# Fitting a nanobody to FliW 1

How can a nanobody cover exposed greasy side chains while accommodating the charged ones beside them? That is the problem posed by this site on flagellar assembly factor FliW 1 from Wolinella succinogenes. Every structure and outcome here is computed by comparing predicted complexes, not measured.

Target: MVYELKSPLLGFEEIKEFDLVEVDEMFAKIKAINNPSIEITLANPYALREYSFDIPAYIQALLDINAQSKVRVFCTVVIQNPIDESRVNFLAPLIFNDDNQTAAQIALSIKDYPDFSVADKIKNYVKE

Starting nanobody: DVQLQESGGGLVQAGGSLRLSCAASGSLLDMLILGWWRQAPGKEREFVARILLVTFIKLADSVKGRFTISIDSAENTLALQMNRLKPEDTAVYYCFAFSTSEYWGQGTQVTVSS

Backbone model:
């Protein structure tokens, strides 16, 4: 499903639209519409850890979010070599509003969320 | 770009065993997910087994205790050992790999007769 970005994605500020595809319960991907060579791996933070945050009012306004909105949350993954050193950014979640196909990235303050990290190893959260 | 090719499928009697193999043109150790899905006629493709980050194994409830998934890093192959096969295991089995892109094999038929 294609989403319109209403705020810049860190490192990819020229990209305005992405196709979001869920892979399994833990991973998803986005592919830039105007540059299909750009693919970004996402992780479902709720599958990895306890994870919650307040959506800022300006993001709620940008995405037209209300109490009935169908919202999905993913965090960007940095793939590493070896693969088990791959990391996730819990301080910069992407919010997807499925009611109107809009999305935005939020920059969370470590001051407000001291247990979150920009580069946390995925393997630290895999159960089993 | 990674190409996946399954082998080892065939016809087997209930209670028998098969070992599926999946050869890859790129390193399987670079994948976030490696796994097997299957599709029976008239059904949706369903999860069978996967390895996450090369080490963390998950199996579907229906195959736990009967199936084993493994990587042979020297041969760069993903394997599925299927024991105590049942007629409901009859399906086309697909090898799957994911990092930034999804890669699927062409599938190999497994038929379990009673």
């Amino acid at each position: 499903m294609v989403y319109e970005l209403k705020s810049p994605l860190l490192g990819f500020e020229e990209i305005k639209e992405f196709d979001l595809v869920e892979v399994d319960e833990m991973f998803a991907k986005i592919k830039a519409i105007n540059n299909p060579s750009i693919e970004i791996t996402l992780a479902n933070p709720y599958a990895l850890r306890e994870y919650s945050f307040d959506i800022p009012a300006y993001i709620q306004a940008l995405l037209d979010i209300n109490a009935q909105s169908k919202v999905r949350v993913f965090c960007t993954v940095v793939i590493q070599n070896p693969i088990d050193e791959s990391r996730v950014n819990f301080l910069a979640p992407l919010i997807f509003n499925d009611d109107n196909q809009t999305a935005a990235q939020i920059a969370l303050s470590i001051k407000d969320y001291p247990d979150f990290s920009v580069a946390d190893k995925i393997k630290n959260y895999v159960k089993e | 770009d990674v190409q996946l090719q399954e082998s080892g499928g065939g016809l087997v009697q209930a209670g028998g065993s098969l070992r599926l193999s999946c050869a890859a043109s790129g390193s399987l150790l670079d994948m976030l997910i490696l796994g097997w899905w299957r599709q029976a006629p008239g059904k949706e493709r369903e999860f069978v087994a996967r390895i996450l980050l090369v080490t963390f194994i998950k199996l579907a409830d229906s195959v736990k205790g009967r199936f084993t998934i493994s990587i042979d890093s020297a041969e760069n192959t993903l394997a599925l050992q299927m024991n105590r096969l049942k007629p409901e295991d009859t399906a086309v089995y697909y090898c799957f790999a994911f990092s930034t892109s999804e890669y699927w094999g062409q599938g190999t038929q497994v038929t379990v007769s009673s």

Numbering runs sequentially along each chain, without an antibody scheme. All swaps are in the binder, and each step is compared with the current lead, initially the starting nanobody.

## Step 1: Asp30→Ala + Val54→Ala

Problem: Is this pair an upgrade for binding?

Solution: Yes, a predicted upgrade, and it becomes the current lead. Binder positions 30 (CDR1) and 54 (CDR2) only graze target Ile83, before and after. Removing charge or bulk near that greasy residue may help, but the contacts single out neither swap.

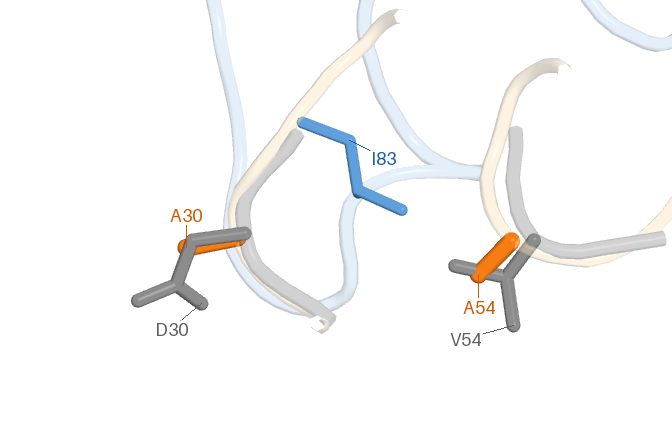
Asp30→Ala + Val54→Ala near target Ile83, with old side chains gray, new ones orange and target residues blue. Only one of the repeated predictions is pictured each time, with dashes for its possible hydrogen bonds; a bond that most other predictions lack is treated as absent in the text.

## Step 2: Glu102→Leu

Problem: Is this swap likely to make the binder stickier?

Solution: No, likely less sticky, so the lead stays. Glu102 in CDR3 rests against target Val23 and Lys29, forming a salt bridge with the lysine. Leucine keeps only Val23, suggesting that the charge pairing matters.

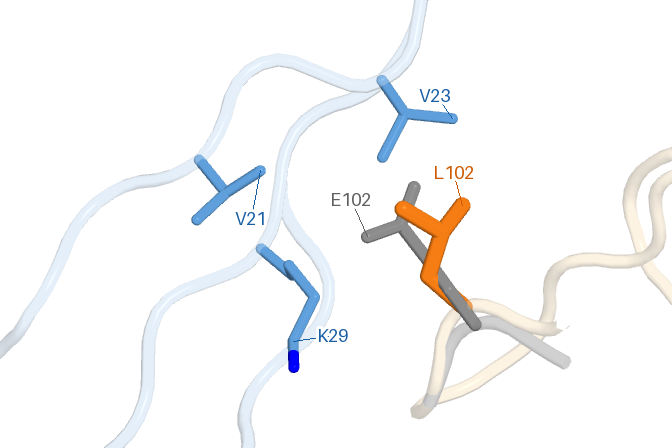
Glu102→Leu beside target Val21, Val23 and Lys29.

## Step 3: Ser101→Asp

Problem: Can I order this variant without worrying about losing binding?

Solution: Yes, binding is predicted to hold steady, though the lead keeps serine. Ser101 in CDR3 hydrogen-bonds to target Glu39. Aspartate instead forms salt bridges with target Lys29 and Lys31 but sits near Glu39's like charge, so attraction and repulsion may cancel.

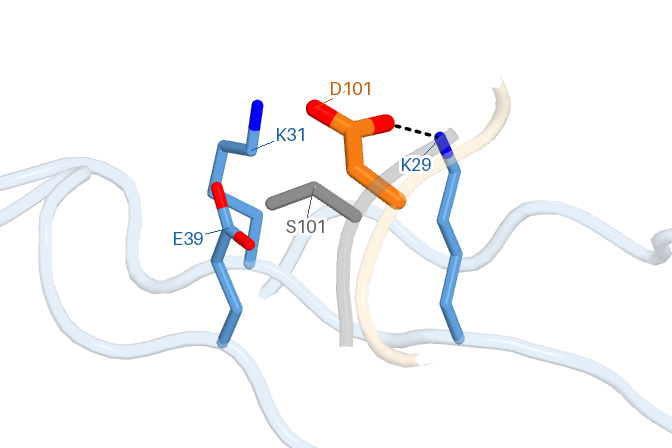
Ser101→Asp among target Lys29, Lys31 and Glu39.

## Step 4: Phe98→Leu

Problem: Will the target be bound less tightly after this swap?

Solution: Yes, less tightly in the model, and Phe98 stays. This CDR3 ring spans target Val23, Phe27, Lys29 and Thr41. Leucine reaches only Val23 and Phe27, and binder Glu102 loses its Val23 contact and Lys29 salt bridge. The broad ring probably both covers the strand surface and steadies its own loop.

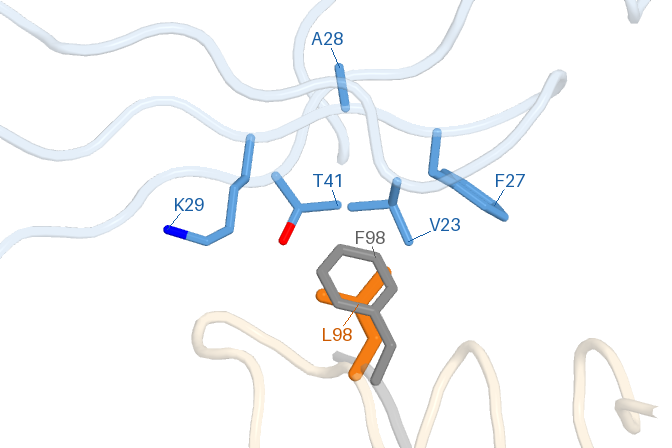
Phe98→Leu against target Val23, Phe27, Lys29 and Thr41.

## Step 5: Ala30→Leu + Ile33→Leu + Phe56→Tyr + Ser99→Asp

Problem: Report the expected binding outcome relative to the current lead.

Solution: Likely impaired, so the set is dropped. Binder position 30 goes from brushing target Ile83 to contacting Asn81. Position 33 (CDR1) still meets target Phe27, position 56 (CDR2) still meets Lys123 and Val126, and position 99 (CDR3) keeps its backbone hydrogen bond to Thr41. These contacts reveal no culprit.

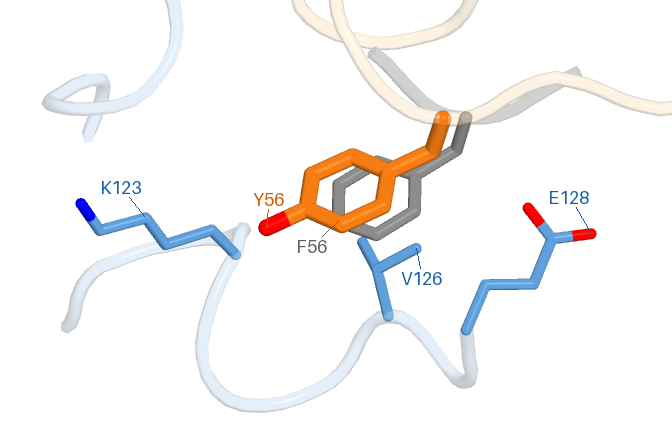
Phe56→Tyr near target Lys123, Val126 and Glu128.

## Step 6: Leu32→Phe + Arg50→Ile + Leu53→Tyr + Phe98→Leu

Problem: True or false: this variant binds less tightly than the current lead.

Solution: True, far less tightly by prediction, and it is discarded. No reliable placement emerges. In the lead, CDR1's Leu32 touches target Phe27, Ile79 and Ile83. In CDR2, Arg50 pairs with target Glu128, and Leu53 nestles among Ile83, Asp84, Ile122 and Lys123. Larger rings might crowd these spots, but the variant also removes a charge and repeats the unfavorable Phe98→Leu.

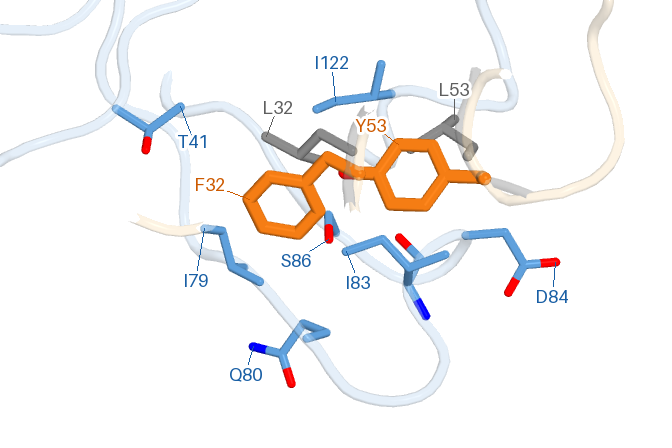
Leu53→Tyr + Leu32→Phe, laid onto the earlier design's pose, near target Ile79, Ile83, Asp84 and Ile122.

## Step 7: Ile33→Leu

Problem: Is this swap an upgrade over the current lead?

Solution: No, it is a predicted sideways move, and Ile33 stays. The side chain trades contact with target Phe27 for Asp24. These equally sized hydrophobic residues appear interchangeable here.

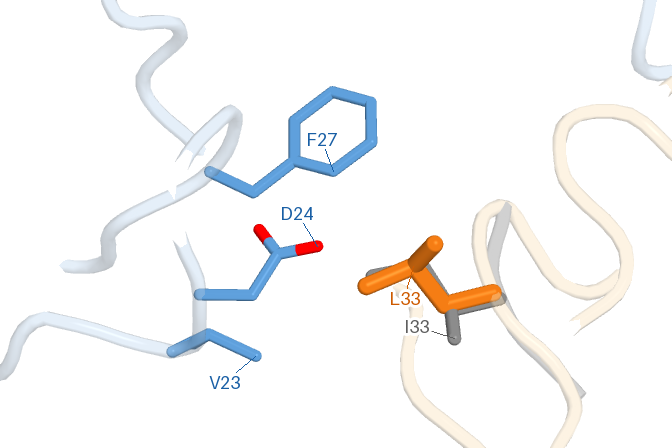
Ile33→Leu beside target Val23, Asp24 and Phe27.

## Step 8: Arg50→Asp

Problem: Is this swap likely to make the binder stickier?

Solution: No, likely less sticky, and it is set aside. The salt bridge to target Glu128 disappears, and aspartate lies close to target Asp24. This acidic neighborhood probably repels another negative charge.

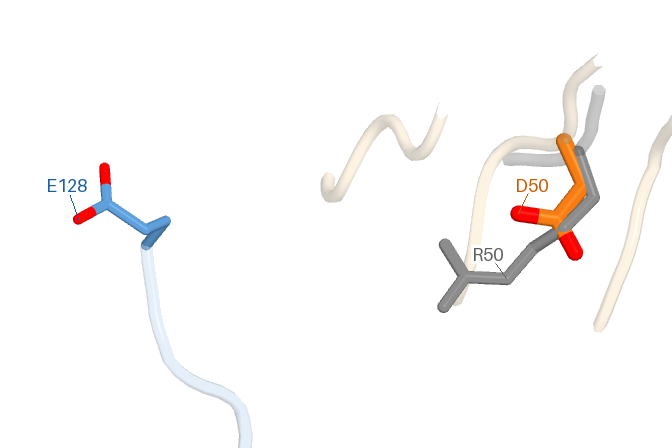
Arg50→Asp with target Glu128.

## Step 9: Leu29→Ile + Ala30→Ile + Phe98→Pro + Thr100→Asn

Problem: Can I order this variant without worrying about losing binding?

Solution: No, predicted binding drops sharply, so the lead stands. The model cannot place the variant with confidence. In the lead, CDR1's Leu29 and Ala30 skim target Ile83, while CDR3's Thr100 skims Lys29, Glu39, Thr41 and Ile79. Phe98→Pro is a natural suspect, removing the broad ring and constraining the backbone, but it is not tested alone.

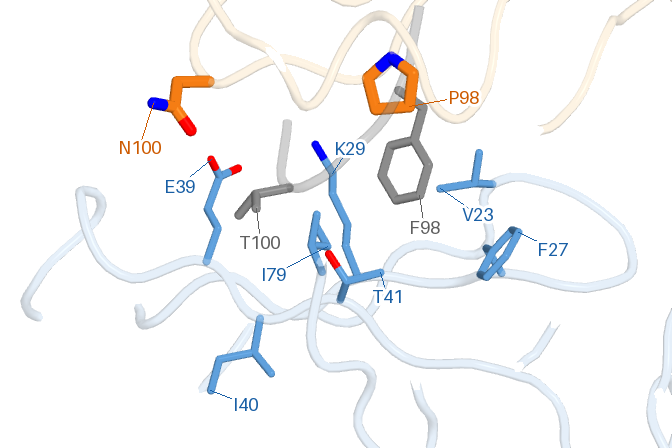
Phe98→Pro + Thr100→Asn, laid onto the earlier design's pose, near target Val23, Phe27, Lys29, Glu39 and Thr41.

## Step 10: Leu52→Val + Phe56→Tyr

Problem: Will the target be bound less tightly after these swaps?

Solution: Yes, modelled binding is weaker, and neither is kept. Leu52 in CDR2 reaches target Met26, Phe27 and Val126, whereas the shorter valine reaches only Val126. Binder position 56 keeps Val126 but loses Lys123. Binder Arg50 gains salt bridges to target Asp24 and Glu25, while binder Lys58 loses its own to Glu25. Reduced hydrophobic coverage plausibly outweighs the new pairings.

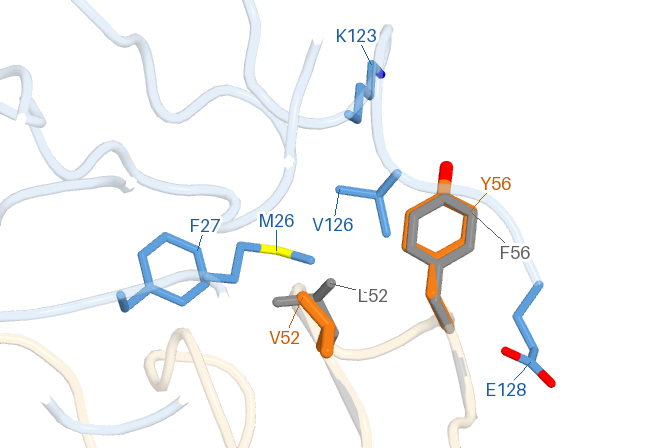
Leu52→Val + Phe56→Tyr near target Met26, Phe27, Lys123 and Val126.

## Step 11: Leu29→Asp + Ala30→Val + Leu32→Phe + Lys58→Val

Problem: Report the expected binding outcome relative to the current lead.

Solution: Likely much impaired, and the lead is unchanged. No dependable binding arrangement is found. The swaps put charge and bulk near target Ile83, enlarge binder Leu32 beside target Phe27, and remove the CDR2 lysine that pairs with target Glu25. Any could contribute.

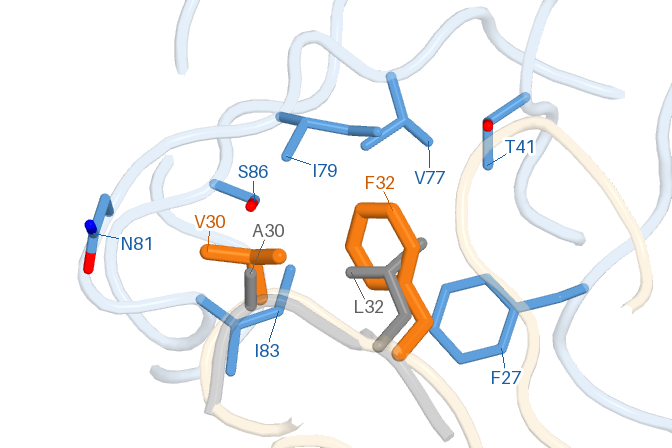
Leu32→Phe + Ala30→Val near target Phe27, Ile79, Asn81 and Ile83.

## Step 12: Ile33→Leu + Thr55→Lys + Phe56→Tyr + Ser99→Leu

Problem: True or false: this variant binds less tightly than the current lead.

Solution: False; it is predicted to bind more tightly and becomes the current lead. Binder Leu99 keeps the backbone hydrogen bond to target Thr41 and adds hydrophobic contact with Ile79. Tyr56 adds target Glu128 to Lys123 and Val126, Leu33 retains Phe27, and position 55 in CDR2 still has no steady partner. Meanwhile, binder Leu32 loses target Ile79, and Glu102 no longer lies snugly against Lys29.

Leu33 and Tyr56 also appear in the weaker step 5 variant, which makes Leu99 an appealing explanation, though no variant isolates it.

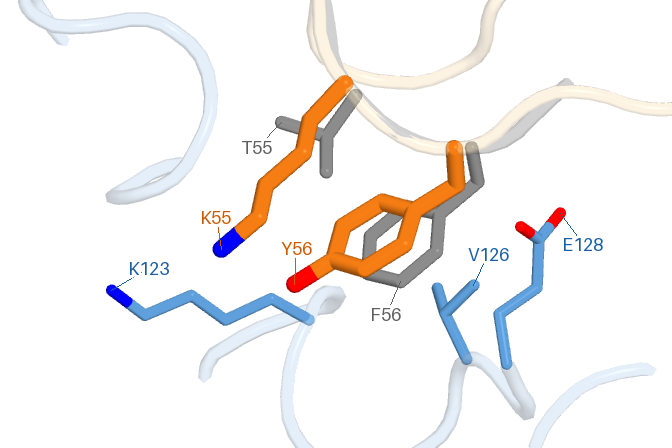
Phe56→Tyr + Thr55→Lys, shown with target Lys123, Val126 and Glu128.

## Step 13: Leu29→Ile + Leu53→Tyr

Problem: Is this pair an upgrade over the current lead?

Solution: No, it is a large predicted downgrade and is dropped. The binder's placement becomes uncertain. Leu29 only grazes target Ile83, whereas Leu53 sits among the helical residues Ile83, Asp84, Ile122 and Lys123. Tyrosine may be too bulky there, consistent with step 6, but neither swap is isolated.

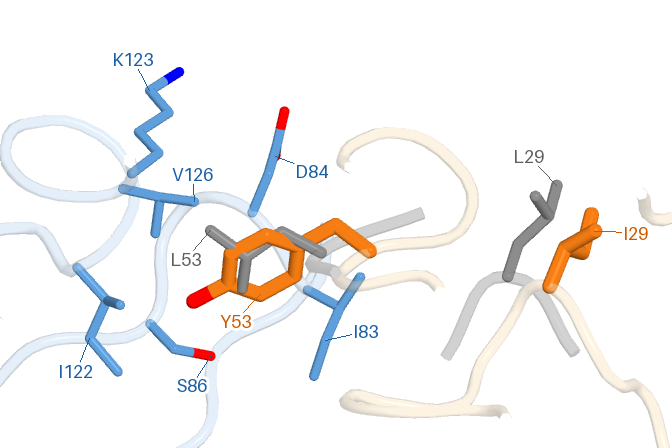
Leu53→Tyr + Leu29→Ile near target Ile83, Asp84, Ile122 and Lys123.

## Step 14: Leu33→Pro + Leu52→Ile

Problem: Is this pair likely to make the binder stickier?

Solution: No, likely far less sticky, and both leucines stay. The prediction yields no trustworthy complex. In the lead, both touch target Phe27, and Leu52 also meets Met26 and Val126. Proline may distort CDR1, while isoleucine, branched near the backbone like the valine of step 10, may fit poorly.

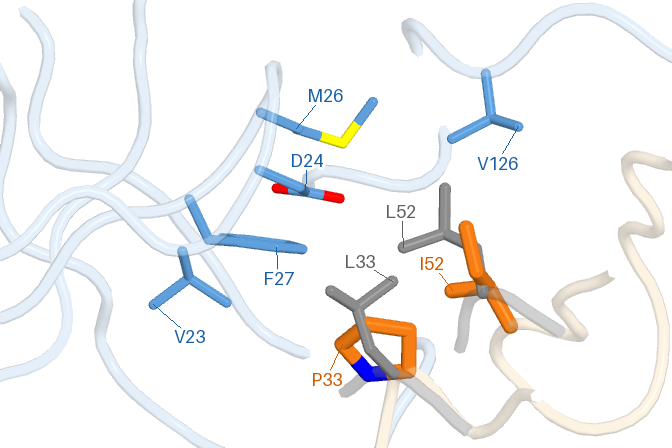
Leu52→Ile + Leu33→Pro, laid onto the earlier design's pose, near target Met26, Phe27 and Val126.

## Step 15: Arg50→Lys

Problem: Can I order this variant without worrying about losing binding?

Solution: Yes, predicted binding improves, making this the current lead. By now Arg50 has no steady target partner, whereas lysine forms salt bridges with target Asp24 and Glu25. Binder Leu33 also gains contact with Asp24, while Leu53 loses Ile83. Together with step 8, this suggests that the acidic loop rewards a well-placed positive charge.

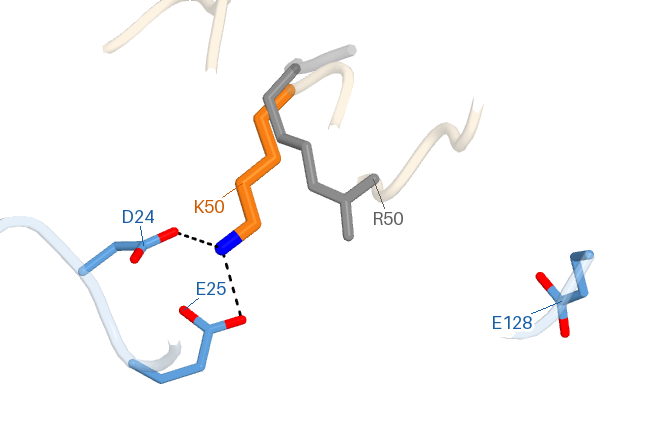
Arg50→Lys with target Asp24, Glu25 and Glu128.

## Step 16: Leu99→Tyr + Thr100→Ile

Problem: Will the target be bound less tightly after these swaps?

Solution: Yes, far less tightly in the model, so the lead stands. Tyr99 keeps both the backbone bond to target Thr41 and the Ile79 contact. Ile100 presses against target Glu39 and Ile79, which threonine only brushes. Binder Leu32 regains Ile79, but Leu52 loses target Phe27. These changes do not clearly explain so large a drop.

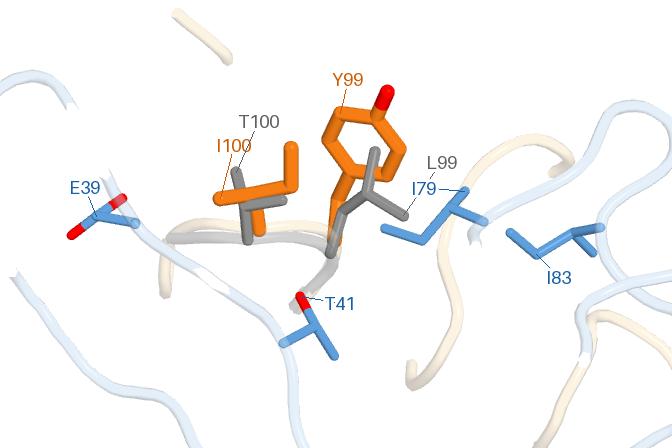
Thr100→Ile + Leu99→Tyr near target Glu39, Thr41 and Ile79.

## The final design

The best design comes from step 15, with a confidently modelled interface and far better predicted binding than the start. It carries Asp30→Ala + Ile33→Leu + Arg50→Lys + Val54→Ala + Thr55→Lys + Phe56→Tyr + Ser99→Leu.

Final sequence: DVQLQESGGGLVQAGGSLRLSCAASGSLLAMLLLGWWRQAPGKEREFVAKILLAKYIKLADSVKGRFTISIDSAENTLALQMNRLKPEDTAVYYCFAFLTSEYWGQGTQVTVSS

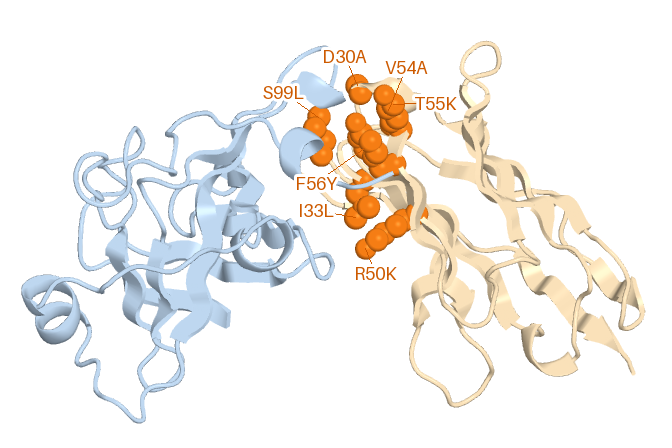
The final complex, with the target pale blue, the binder pale orange and side chains that differ from the start as orange spheres.

## What this target wants

The predictions favor hydrophobic coverage around target Phe27: binder Leu32, leucine or isoleucine at 33, Leu52 and the broad ring of Phe98. Binder Phe96 helps cover target Val23, Leu53 meets Asp84, Ile122 and Lys123, and an aromatic residue at 56 covers Lys123 and Val126. Binder Leu99 combines a backbone bond to target Thr41 with side-chain contact to Ile79.

Around that core, they favor complementary polar groups: binder Lys50 for target Asp24 and Glu25, Glu102 for Lys29, and Ser101 for Glu39, although aspartate at 101 does about as well.

Single swaps argue against an acid at binder position 50, or leucine at 98 or 102. Combined swaps, where blame is less certain, caution against rings at 32 or 53, valine or isoleucine at 52, proline at 33 or 98, and enlarging 99 and 100 together.